# Learning a Fic-like protein's binding surface, one candidate at a time

The target is the Filamentation induced by cAMP protein Fic-like C-terminal domain-containing protein from Gammaproteobacteria.

Target sequence: MIHLPVHPKAQEIISDPVSDPVTNLLYLLEQEDLGTAQLMKALNISHRSYFRKAYLQVGLDLGLIVMTLPDKPNSRNQKYHLTSKGKQLLQQVKER

Starting nanobody, the first template, numbered sequentially from its first residue: QVQLVESGGGLVQAGGSLRLSCAASGRISGIYGQGWFRQAPGKERDIVAAIYYTLGLDYYADSVKGRFTISRDNAKNTVYLQMNSLKPEDTAVYYCNALSYEGGTGDHYASWGQGTQVTVSS

A model of the two together, with the target as the first chain:
């Protein structure tokens, strides 16, 4: 299988293309806070339910990301923010 | 693409244990994570546990923490889910998935196995 980044933002963020879903998520959020639709487009993922469970829910549960509008979890204006824990873990991945 | 074959499901009494296996074959060089999802009747398919290869962390849903353990045998390209202290609410079809990079379209996608039934009787 060929690893081809298909979104310029994902390609610019991930210089080494072998990455898991959560690592790819952290790379994107390092640059700016992004919403679900923006993240799915940047990652070229069309399966919304899978994305929410395998990417967002995992990142939230592990404390690697947080919602910018935690009081409105279903808001169209919802974005996700990389936590200090998420930044530290991403730096460890980069140093490998 | 990637082929996934689950095994190890069955009927077990509450408090019992089962070990699920998921053997991956085909384009396995593009797999950078594997997980287990489950779907109970009338419910959505929910994540249970996952291994994220680059991140180096295992994930468990709160409902299974301390009871289930995910592990990987790299030599066999096989992921296991050890399920202990099973409860009737663990009854579901369990699906293995592989977190893959595109099949010719450049899209990230999940590849799924056929599923294996786990039934926990009280």
């Amino acid at each position: 299988m060929i690893h081809l980044p298909v979104h310029p933002k994902a390609q610019e963020i991930i210089s080494d293309p072998v990455s898991d879903p959560v690592t790819n998520l952290l790379y994107l959020l390092e640059q700016e806070d992004l919403g679900t639709a923006q993240l799915m487009k940047a990652l070229n993922i069309s399966h919304r339910s899978y994305f929410r469970k395998a990417y967002l829910q995992v990142g939230l549960d592990l404390g690697l990301i947080v919602m910018t509008l935690p009081d409105k979890p279903n808001s169209r204006n919802q974005k996700y923010h990389l936590t200090s824990k998420g930044k530290q873990l991403l730096q460890q991945v980069k140093e490998r | 693409q990637v082929q996934l074959v689950e095994s190890g499901g069955g009927l077990v009494q509450a408090g019992g244990s089962l070990r699920l296996s998921c053997a991956a074959s085909g384009r396995i060089s593009g797999i950078y994570g594997q997980g287990w999802f489950r779907q109970a009747p009338g419910k959505e398919r929910d994540i249970v546990a996952a291994i994220y290869y680059t991140l180096g962390l295992d994930y468990y849903a709160d409902s299974v923490k301390g009871r289930f353990t995910i592990s990987r045998d790299n030599a066999k390209n096989t992921v296991y889910l050890q399920m202990n202290s099973l409860k009737p609410e663990d009854t579901a079809v369990y699906y293995c998935n592989a977190l893959s990079y595109e099949g010719g379209t450049g899209d990230h996608y999940a590849s799924w196995g056929q599923g294996t039934q786990v039934t926990v009787s009280s």

The structures are computed models and the verdicts on binding come from scoring the interfaces in those models, so nothing here has been measured.

## Candidate 1

Three mutations fall in CDR3 of the starting template: N97H + T105S + D107T. How does the set fare against the template?

Result: The candidate is disfavored by the calculation, and the template stays as it is. His97 keeps the hydrogen bond that Asn97 makes to the target's Tyr50 and also rests against that ring. Asp107 had packed against the target's Asn44 and hydrogen-bonded to its Ser46; Thr107 does neither steadily. Ser105 loses a faint contact with Asn44. The pose shifts, and the binder's His108 leaves the target's Ile45. The lost polar contacts at 107 may outweigh the gain at 97, but the mutations were not separated.

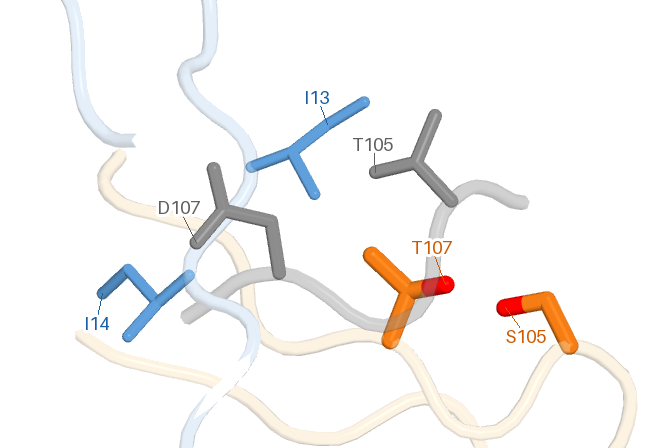
Close-up of D107T and T105S, with the old side chains gray, the new ones orange and the target's Ile13 and Ile14 blue; the old binder is laid onto the new pose. In every panel, a dashed line is a polar contact in that particular model; a bond that most other predictions lack is treated as absent in the text.

## Candidate 2

Y52W sits in CDR2 and Y109F in CDR3. Does exchanging one aromatic residue for another at both places help?

Result: This candidate scores far below the template, which is kept. Tyr52 lies against the target's Asp20, Pro21, Val22 and Val58, and its side chain hydrogen-bonds to the backbone of Ala54. Trp52 retains only the two valines. Residue 109 grazes the target's His47 before and after. In the shifted pose the binder's Tyr101 gains Pro21, but Thr54 and Leu55 lose their backbone hydrogen bonds to Asp20, and Thr54 also leaves the target's Thr23. A likely factor is that tryptophan is bulkier and lacks tyrosine's hydroxyl.

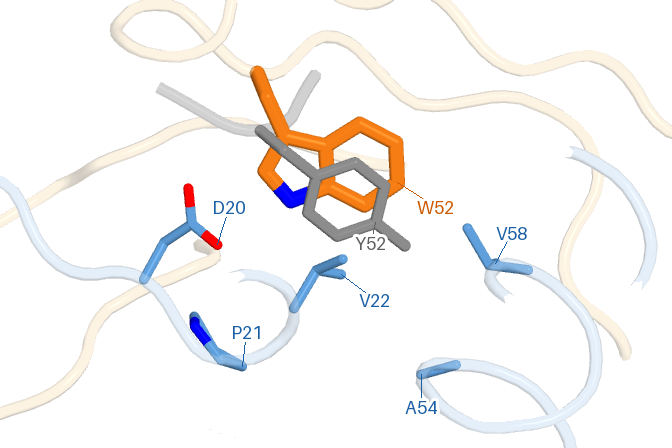
Close-up of Y52W with the target's Asp20, Pro21, Val22, Ala54 and Val58.

## Candidate 3

One mutation is placed in each CDR: Y32D in CDR1, Y59F in CDR2 and N97R in CDR3. What does the calculation make of the trio?

Result: It is a far poorer predicted binder, without even a reliable modelled pose, so the template is unchanged. In the template, Tyr32 covers the target's Ser19 and Asp20. Tyr59 rests on Val58, Asp61 and Leu62 and hydrogen-bonds to Asp61, while Asn97 hydrogen-bonds to Tyr50. Phe59 has no hydroxyl with which to keep the bond to Asp61, which may contribute; the three effects cannot be told apart.

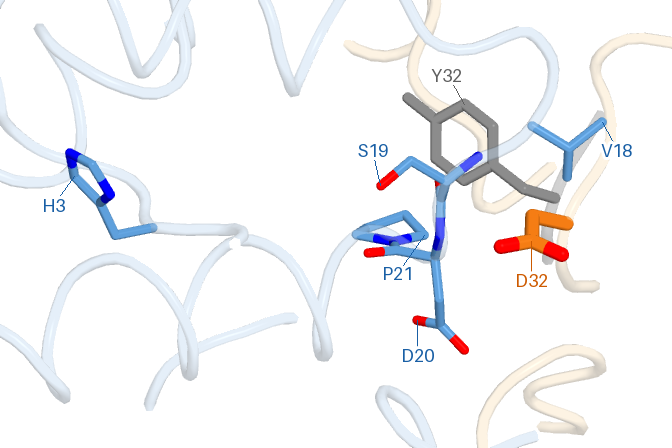
Close-up of Y32D with the target's His3, Val18, Ser19, Asp20 and Pro21.

## Candidate 4

All three mutations now lie in CDR2: Y52Q + T54H + L55I. Can this loop absorb them together?

Result: The calculation strongly disfavors the candidate and gives no dependable pose; the template remains. Tyr52 makes the broad contact described above, with Asp20, Pro21, Val22, Val58 and the backbone of Ala54. Thr54 uses its backbone to hydrogen-bond to the target's Asp20 and Arg96 and touches Thr23. Leu55 makes a backbone hydrogen bond to Asp20 and lies against Val22 and Leu89. Gln52 brings no aromatic ring to cover the valines, a plausible part of the loss, though the other two mutations may share in it.

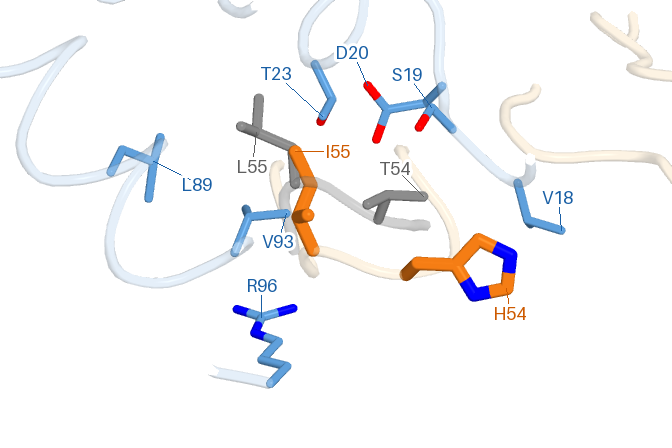
Close-up of L55I and T54H with the target's Val18, Ser19, Asp20, Thr23, Leu89, Val93 and Arg96; the variant is laid onto the earlier design's pose.

## Candidate 5

Y32P is in CDR1 and G106D in CDR3. How does this pair compare with the starting template?

Result: The pair is favored by the calculation, so Pro32 and Asp106 both enter the template. Pro32 keeps the contacts of Tyr32 with the target's Ser19 and Asp20 and adds Val18. Gly106 had made a backbone hydrogen bond to Asn44; Asp106 only brushes Ser46 and His47. The pose shifts: the binder's Ile47 now meets Val58 and Tyr101 meets Leu43, while Tyr52 leaves Pro21 and the backbones of Thr54 and Leu55 release Asp20. Compact, nonpolar proline plausibly suits the spot beside Val18, but the pair does not show which mutation matters.

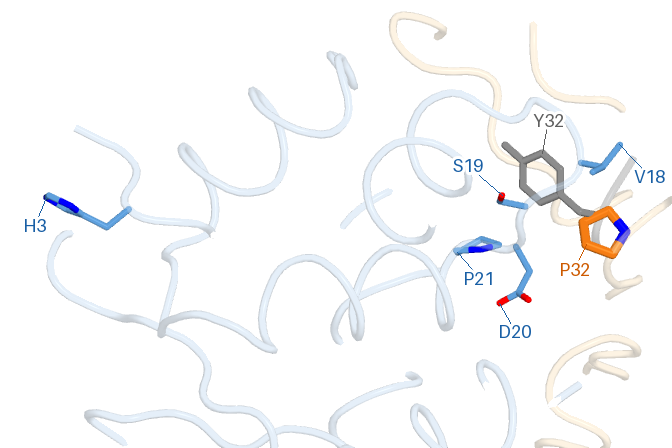
Close-up of Y32P with the target's His3, Val18, Ser19, Asp20 and Pro21.

## Candidate 6

On the new template, Y52R changes CDR2 and Y101F changes CDR3. Are the two tyrosines replaceable in this way?

Result: The score falls far below the template's, no trustworthy pose emerges, and neither mutation is kept. Tyr52 now lies against the target's Asp20, Val22 and Val58. Tyr101 shares a backbone-to-backbone hydrogen bond with Ser19, touches Asn24 and Leu43, and hydrogen-bonds through its side chain to the backbone of Leu43. Arg52 would put a charge beside two valines, which probably counts against it; the share due to Phe101 is unknown.

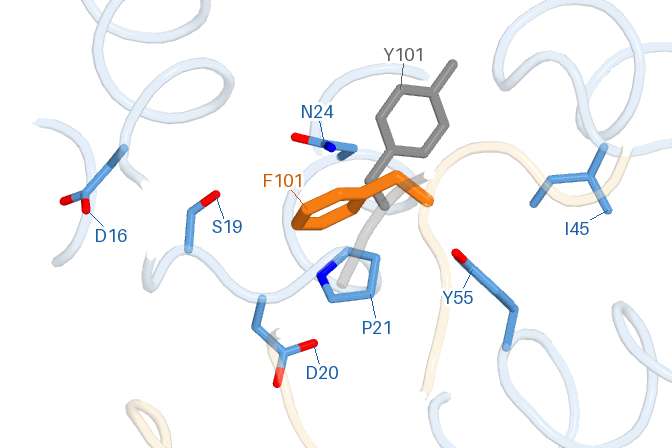
Close-up of Y101F with the target's Asp16, Ser19, Asp20, Pro21, Asn24, Ile45 and Tyr55.

## Candidate 7

Here Y53W in CDR2 is joined by G104S in CDR3. Both positions lie at the margin of the contact area. Does the template gain or lose?

Result: As a predicted binder the candidate is poorer, and the template stands. Tyr53 only grazes the target's Arg96, and Trp53 has no lasting contact. Gly104 skims Leu43 and Asn44, whereas Ser104 gains a backbone hydrogen bond to Asn44. The binder's Asp46 also comes to rest on Lys53. These changes look neutral or helpful, so the contacts do not explain the lower score.

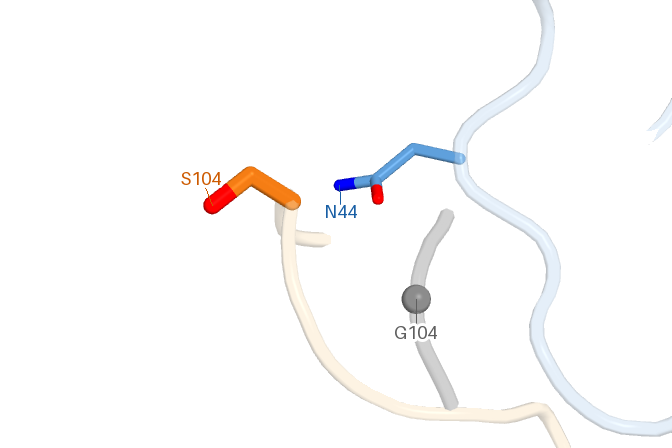
Close-up of G104S with the target's Asn44; the old binder is laid onto the new pose.

## Candidate 8

CDR3 takes three mutations: N97V + L99R + G104Y. What follows from changing so much of one loop?

Result: The calculation disfavors it by a wide margin and offers no firm pose, so the template is retained. Asn97 hydrogen-bonds to the target's Tyr50 and packs against it. Leu99 has light contact with Ser19, Asp20, Pro21 and Tyr50, and Gly104 has the same with Leu43 and Asn44. Val97 has a nonpolar side chain that cannot replace the hydrogen bond to Tyr50, one possible cause among three.

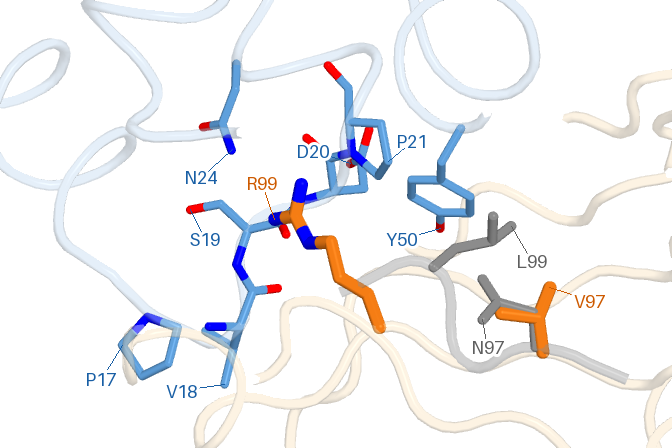
Close-up of L99R and N97V with the target's Pro17, Val18, Ser19, Asp20, Pro21, Asn24 and Tyr50; the variant is laid onto the earlier design's pose.

## Candidate 9

T54G trims a CDR2 side chain, and S100N enlarges one in CDR3. Where does the score go?

Result: It goes down: the candidate scores below the template, which is kept. Thr54 lies against the target's Val93 and makes a backbone hydrogen bond to Arg96. Gly54 keeps that bond but has no side chain to reach Val93. Ser100 lightly meets Ser19, a contact Asn100 does not hold. The pose shifts, and the binder's Asp46 gains contact with Lys53. The changes are modest, and they do not settle why the score drops.

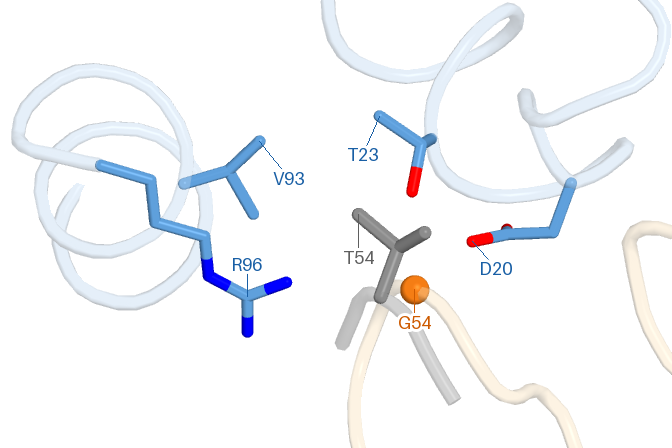
Close-up of T54G with the target's Asp20, Thr23, Val93 and Arg96.

## Candidate 10

Each CDR receives a charge: G30R in CDR1, Y59R in CDR2 and L99D in CDR3. Does the surface accept them?

Result: Predicted binding is far poorer, with no convincing pose, and the template carries on unaltered. Gly30 merely skims the target's Val18. Tyr59 covers Val58, Asp61 and Leu62 and hydrogen-bonds to Asp61. Leu99 lightly meets Ser19, Asp20, Pro21 and Tyr50. Arg59 is opposite in charge to Asp61 but gives up the aromatic ring beside Val58 and Leu62, which may be costly; the other two charges could matter as well.

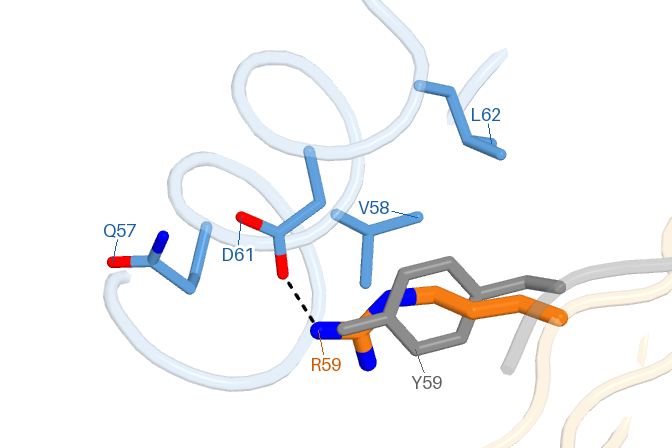
Close-up of Y59R with the target's Gln57, Val58, Asp61 and Leu62.

## Candidate 11

Two CDR3 mutations are paired, Y101I and D107G. Residue 107 has no steady contact in the current template. What is the verdict?

Result: The candidate is disfavored by the calculation, and Tyr101 and Asp107 stay. Ile101 still touches the target's Asn24, but it loses Leu43, the side-chain hydrogen bond to that residue's backbone, and the backbone pairing with Ser19. Gly107 is as free of contact as Asp107 was. The pose also shifts. Isoleucine has no hydroxyl to maintain the bond at Leu43, which probably contributes.

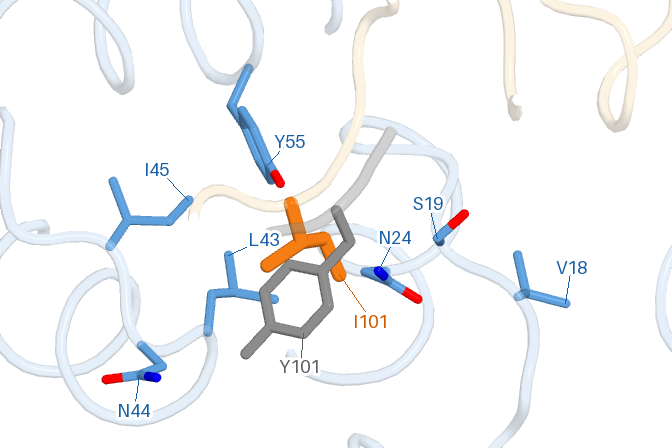
Close-up of Y101I with the target's Val18, Ser19, Asn24, Leu43, Asn44, Ile45 and Tyr55.

## Candidate 12

L57I in CDR2 is combined with Y101W + D107W in CDR3. Do larger aromatic residues in CDR3 pay off?

Result: Far from it; the candidate scores well below the template, which is unchanged. Trp101 holds on to the target's Leu43 and adds Asn44 and Ile45, but loses Asn24 and both of Tyr101's hydrogen bonds. Ile57 trades Leu89 for Leu62, and Trp107 finds no steady contact. As the pose shifts, the binder's Ile47 leaves Val58 and Asn97 loses Tyr50 altogether. The bulk of tryptophan may help force that shift, though the model cannot assign it to one mutation.

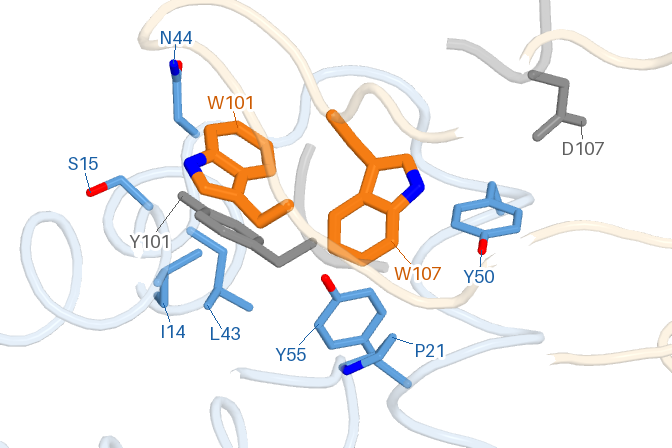
Close-up of Y101W and D107W with the target's Ile14, Ser15, Pro21, Leu43, Asn44, Tyr50 and Tyr55.

## Candidate 13

P32Y restores the starting residue in CDR1, alongside T54S in CDR2 and S100T in CDR3. Is the combination an advance?

Result: No, it is a poorer predicted binder, and Pro32 remains in the template. Tyr32 keeps the target's Ser19 and Asp20, loses Val18, and gains Pro17 and Pro21 plus a side-chain hydrogen bond to the backbone of Pro17. Ser54 loses Val93 but makes backbone hydrogen bonds to both Asp20 and Arg96. Thr100 moves from grazing Ser19 to grazing Pro21 and Tyr55. The pose shifts, and since several contacts are gained, they do not account for the drop.

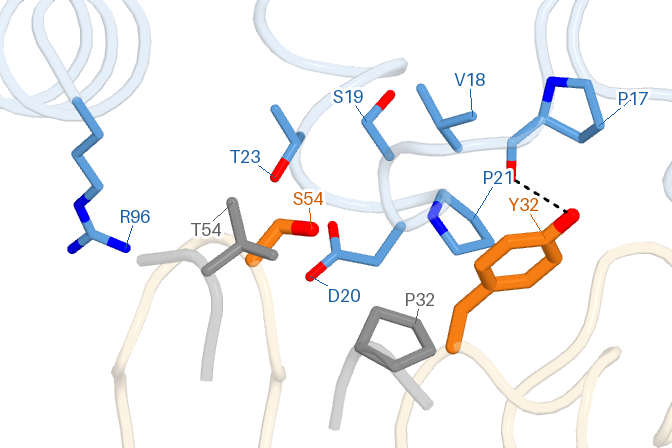
Close-up of T54S and P32Y with the target's Pro17, Val18, Ser19, Asp20, Pro21, Thr23 and Arg96.

## Candidate 14

Y52F in CDR2 and Y101L in CDR3 each remove a hydroxyl. Can the template spare them?

Result: The calculation puts the candidate below the template, so both tyrosines are kept. Phe52 holds the target's Val22 and Val58 but loses Asp20. Leu101 keeps Leu43 and gains Pro21 and Ile45, yet gives up Asn24 and both hydrogen bonds. With the shift in pose, the binder's Phe37 moves from Tyr50 to Ala54, and Asn97 no longer packs on Tyr50. New backbone hydrogen bonds, from Ser100 to Tyr50 and between Gly104 and Ser46, do not rescue the score. Loss of polar character at the two sites may be part of the reason.

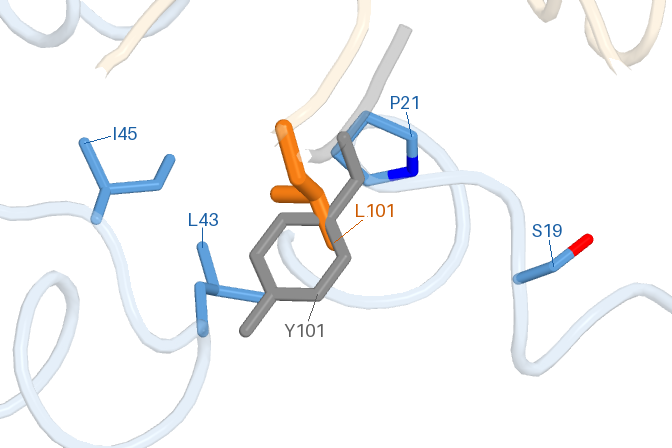
Close-up of Y101L with the target's Ser19, Pro21, Leu43 and Ile45; the old binder is laid onto the new pose.

## Candidate 15

T54E is in CDR2, with L99Q + D106S in CDR3. How do these three polar replacements score?

Result: They score above the template, and Glu54, Gln99 and Ser106 are all carried forward. Glu54 loses Val93 and the backbone hydrogen bond to Arg96, and it sits near the target's Asp20, a like charge. Gln99 settles against Pro21, while Ser106 has no steady contact. In the shifted pose the binder's Ile47 gains Lys53, Tyr109 gains Ile45, and Tyr101 exchanges Leu43 for Val18; Asn97 no longer packs on Tyr50. Because like charges repel, the benefit probably comes from something other than Glu54's closeness to Asp20, but no single mutation can be credited.

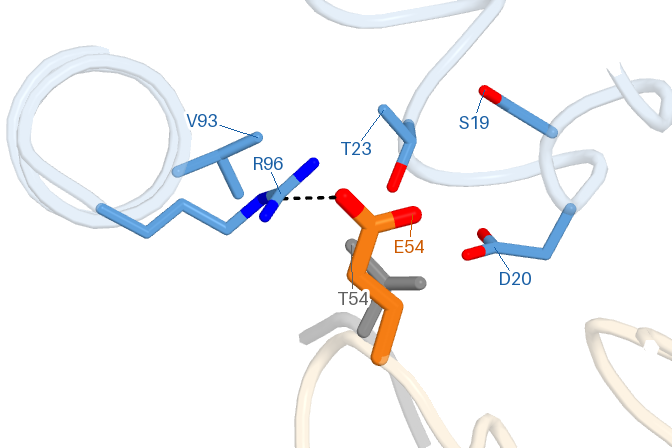
Close-up of T54E with the target's Ser19, Asp20, Thr23, Val93 and Arg96.

## Candidate 16

P32Y + Q99L bring back two starting residues, in CDR1 and CDR3, and G103E adds a charge in CDR3. What happens on the updated template?

Result: The candidate is strongly disfavored by the calculation, leaving Pro32, Gln99 and Gly103 in place. Tyr32 keeps the target's Ser19 and Asp20 but swaps Val18 for Pro21. Leu99 keeps Pro21 and adds Tyr50, and residue 103 has no steady contact either way. Tyr52 even gains a hydrogen bond to the backbone of Ala54. Against this, the binder's Ile47 loses both Lys53 and Val58. That loss may matter, but the contacts do not fully explain so large a fall.

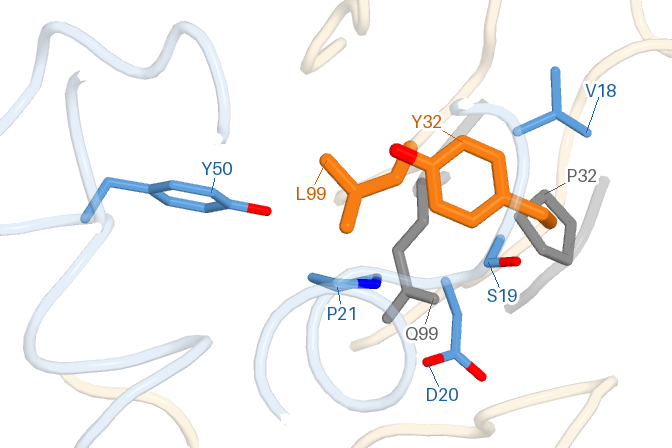
Close-up of P32Y and Q99L with the target's Val18, Ser19, Asp20, Pro21 and Tyr50.

## Candidate 17

Y52D + L55E alter CDR2, and Y101K alters CDR3. Can charged side chains take over these three positions?

Result: The candidate is a far poorer predicted binder with no credible pose, and the template is not changed. Tyr52 lies on the target's Asp20, Pro21, Val22 and Val58, Leu55 on Val22 and Leu89, and Tyr101 on Val18. These surroundings are largely nonpolar, so charged replacements are probably a poor match, though the three were tried only together.

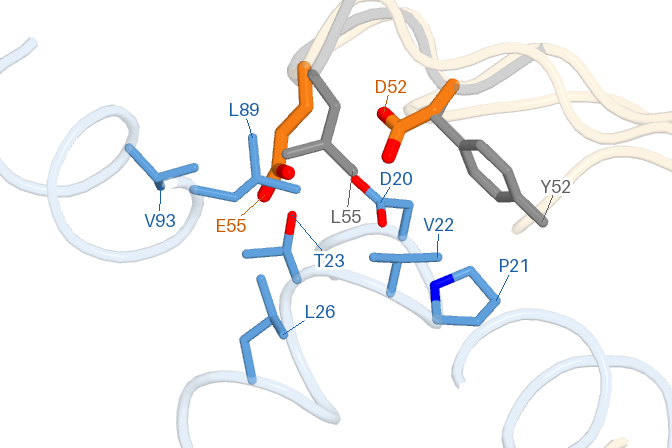
Close-up of Y52D and L55E with the target's Asp20, Pro21, Val22, Thr23, Leu26, Leu89 and Val93; the variant is laid onto the earlier design's pose.

## The best design

The last template, candidate 15, is the best of the series. It carries Y32P + T54E + L99Q + G106S relative to the start and scores far above it in the calculation.

Final nanobody sequence: QVQLVESGGGLVQAGGSLRLSCAASGRISGIPGQGWFRQAPGKERDIVAAIYYELGLDYYADSVKGRFTISRDNAKNTVYLQMNSLKPEDTAVYYCNAQSYEGGTSDHYASWGQGTQVTVSS

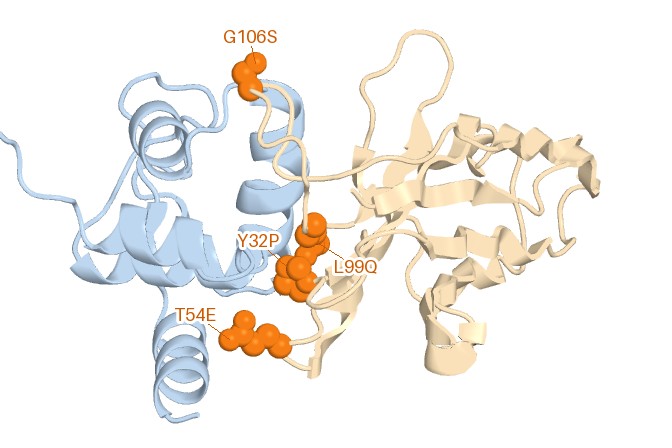
The whole final complex, with the target pale blue, the binder pale orange and the side chains that differ from the start shown as orange spheres.

## What this target wants from a binder

The predictions favor an aromatic, hydroxyl-bearing side chain at 52, set against the target's Asp20, Pro21, Val22 and Val58. Trp, Gln, Arg, Phe and Asp all came with lower scores there, always alongside another mutation. Tyr59, which meets Val58, Asp61 and Leu62, also looks worth keeping: Phe and Arg appeared only in failing trios. Tyr101 outscored Phe, Ile, Trp, Leu and Lys, even though its own partners changed as the pose moved. The Ile case is the most telling, because its companion mutation touched nothing.

Leu55 supplies a nonpolar side chain to Val22 and Leu89, and neither Ile nor Glu was accepted in the company tested. At 32, compact Pro beside Val18, Ser19 and Asp20 is preferred; both returns to Tyr scored lower, each time with other mutations. Asn97 is the safest choice near Tyr50, since His, Arg and Val all sat in losing sets. Binder residues Glu44 and Asp46 form salt bridges with the target's Lys53 in the final model, a sensible charge match that was never tested by mutation.

Positions 54, 99 and 106 are less certain. Glu54, Gln99 and Ser106 arrived together, so their separate values are unknown, and Glu54's nearness to Asp20 is not a feature to copy for its own sake. What the predictions advise against is charge at 52 or 55, loss of the tyrosines at 52, 59 and 101, and counting contacts as proof of improvement: candidates 13 and 16 gained some and still scored lower.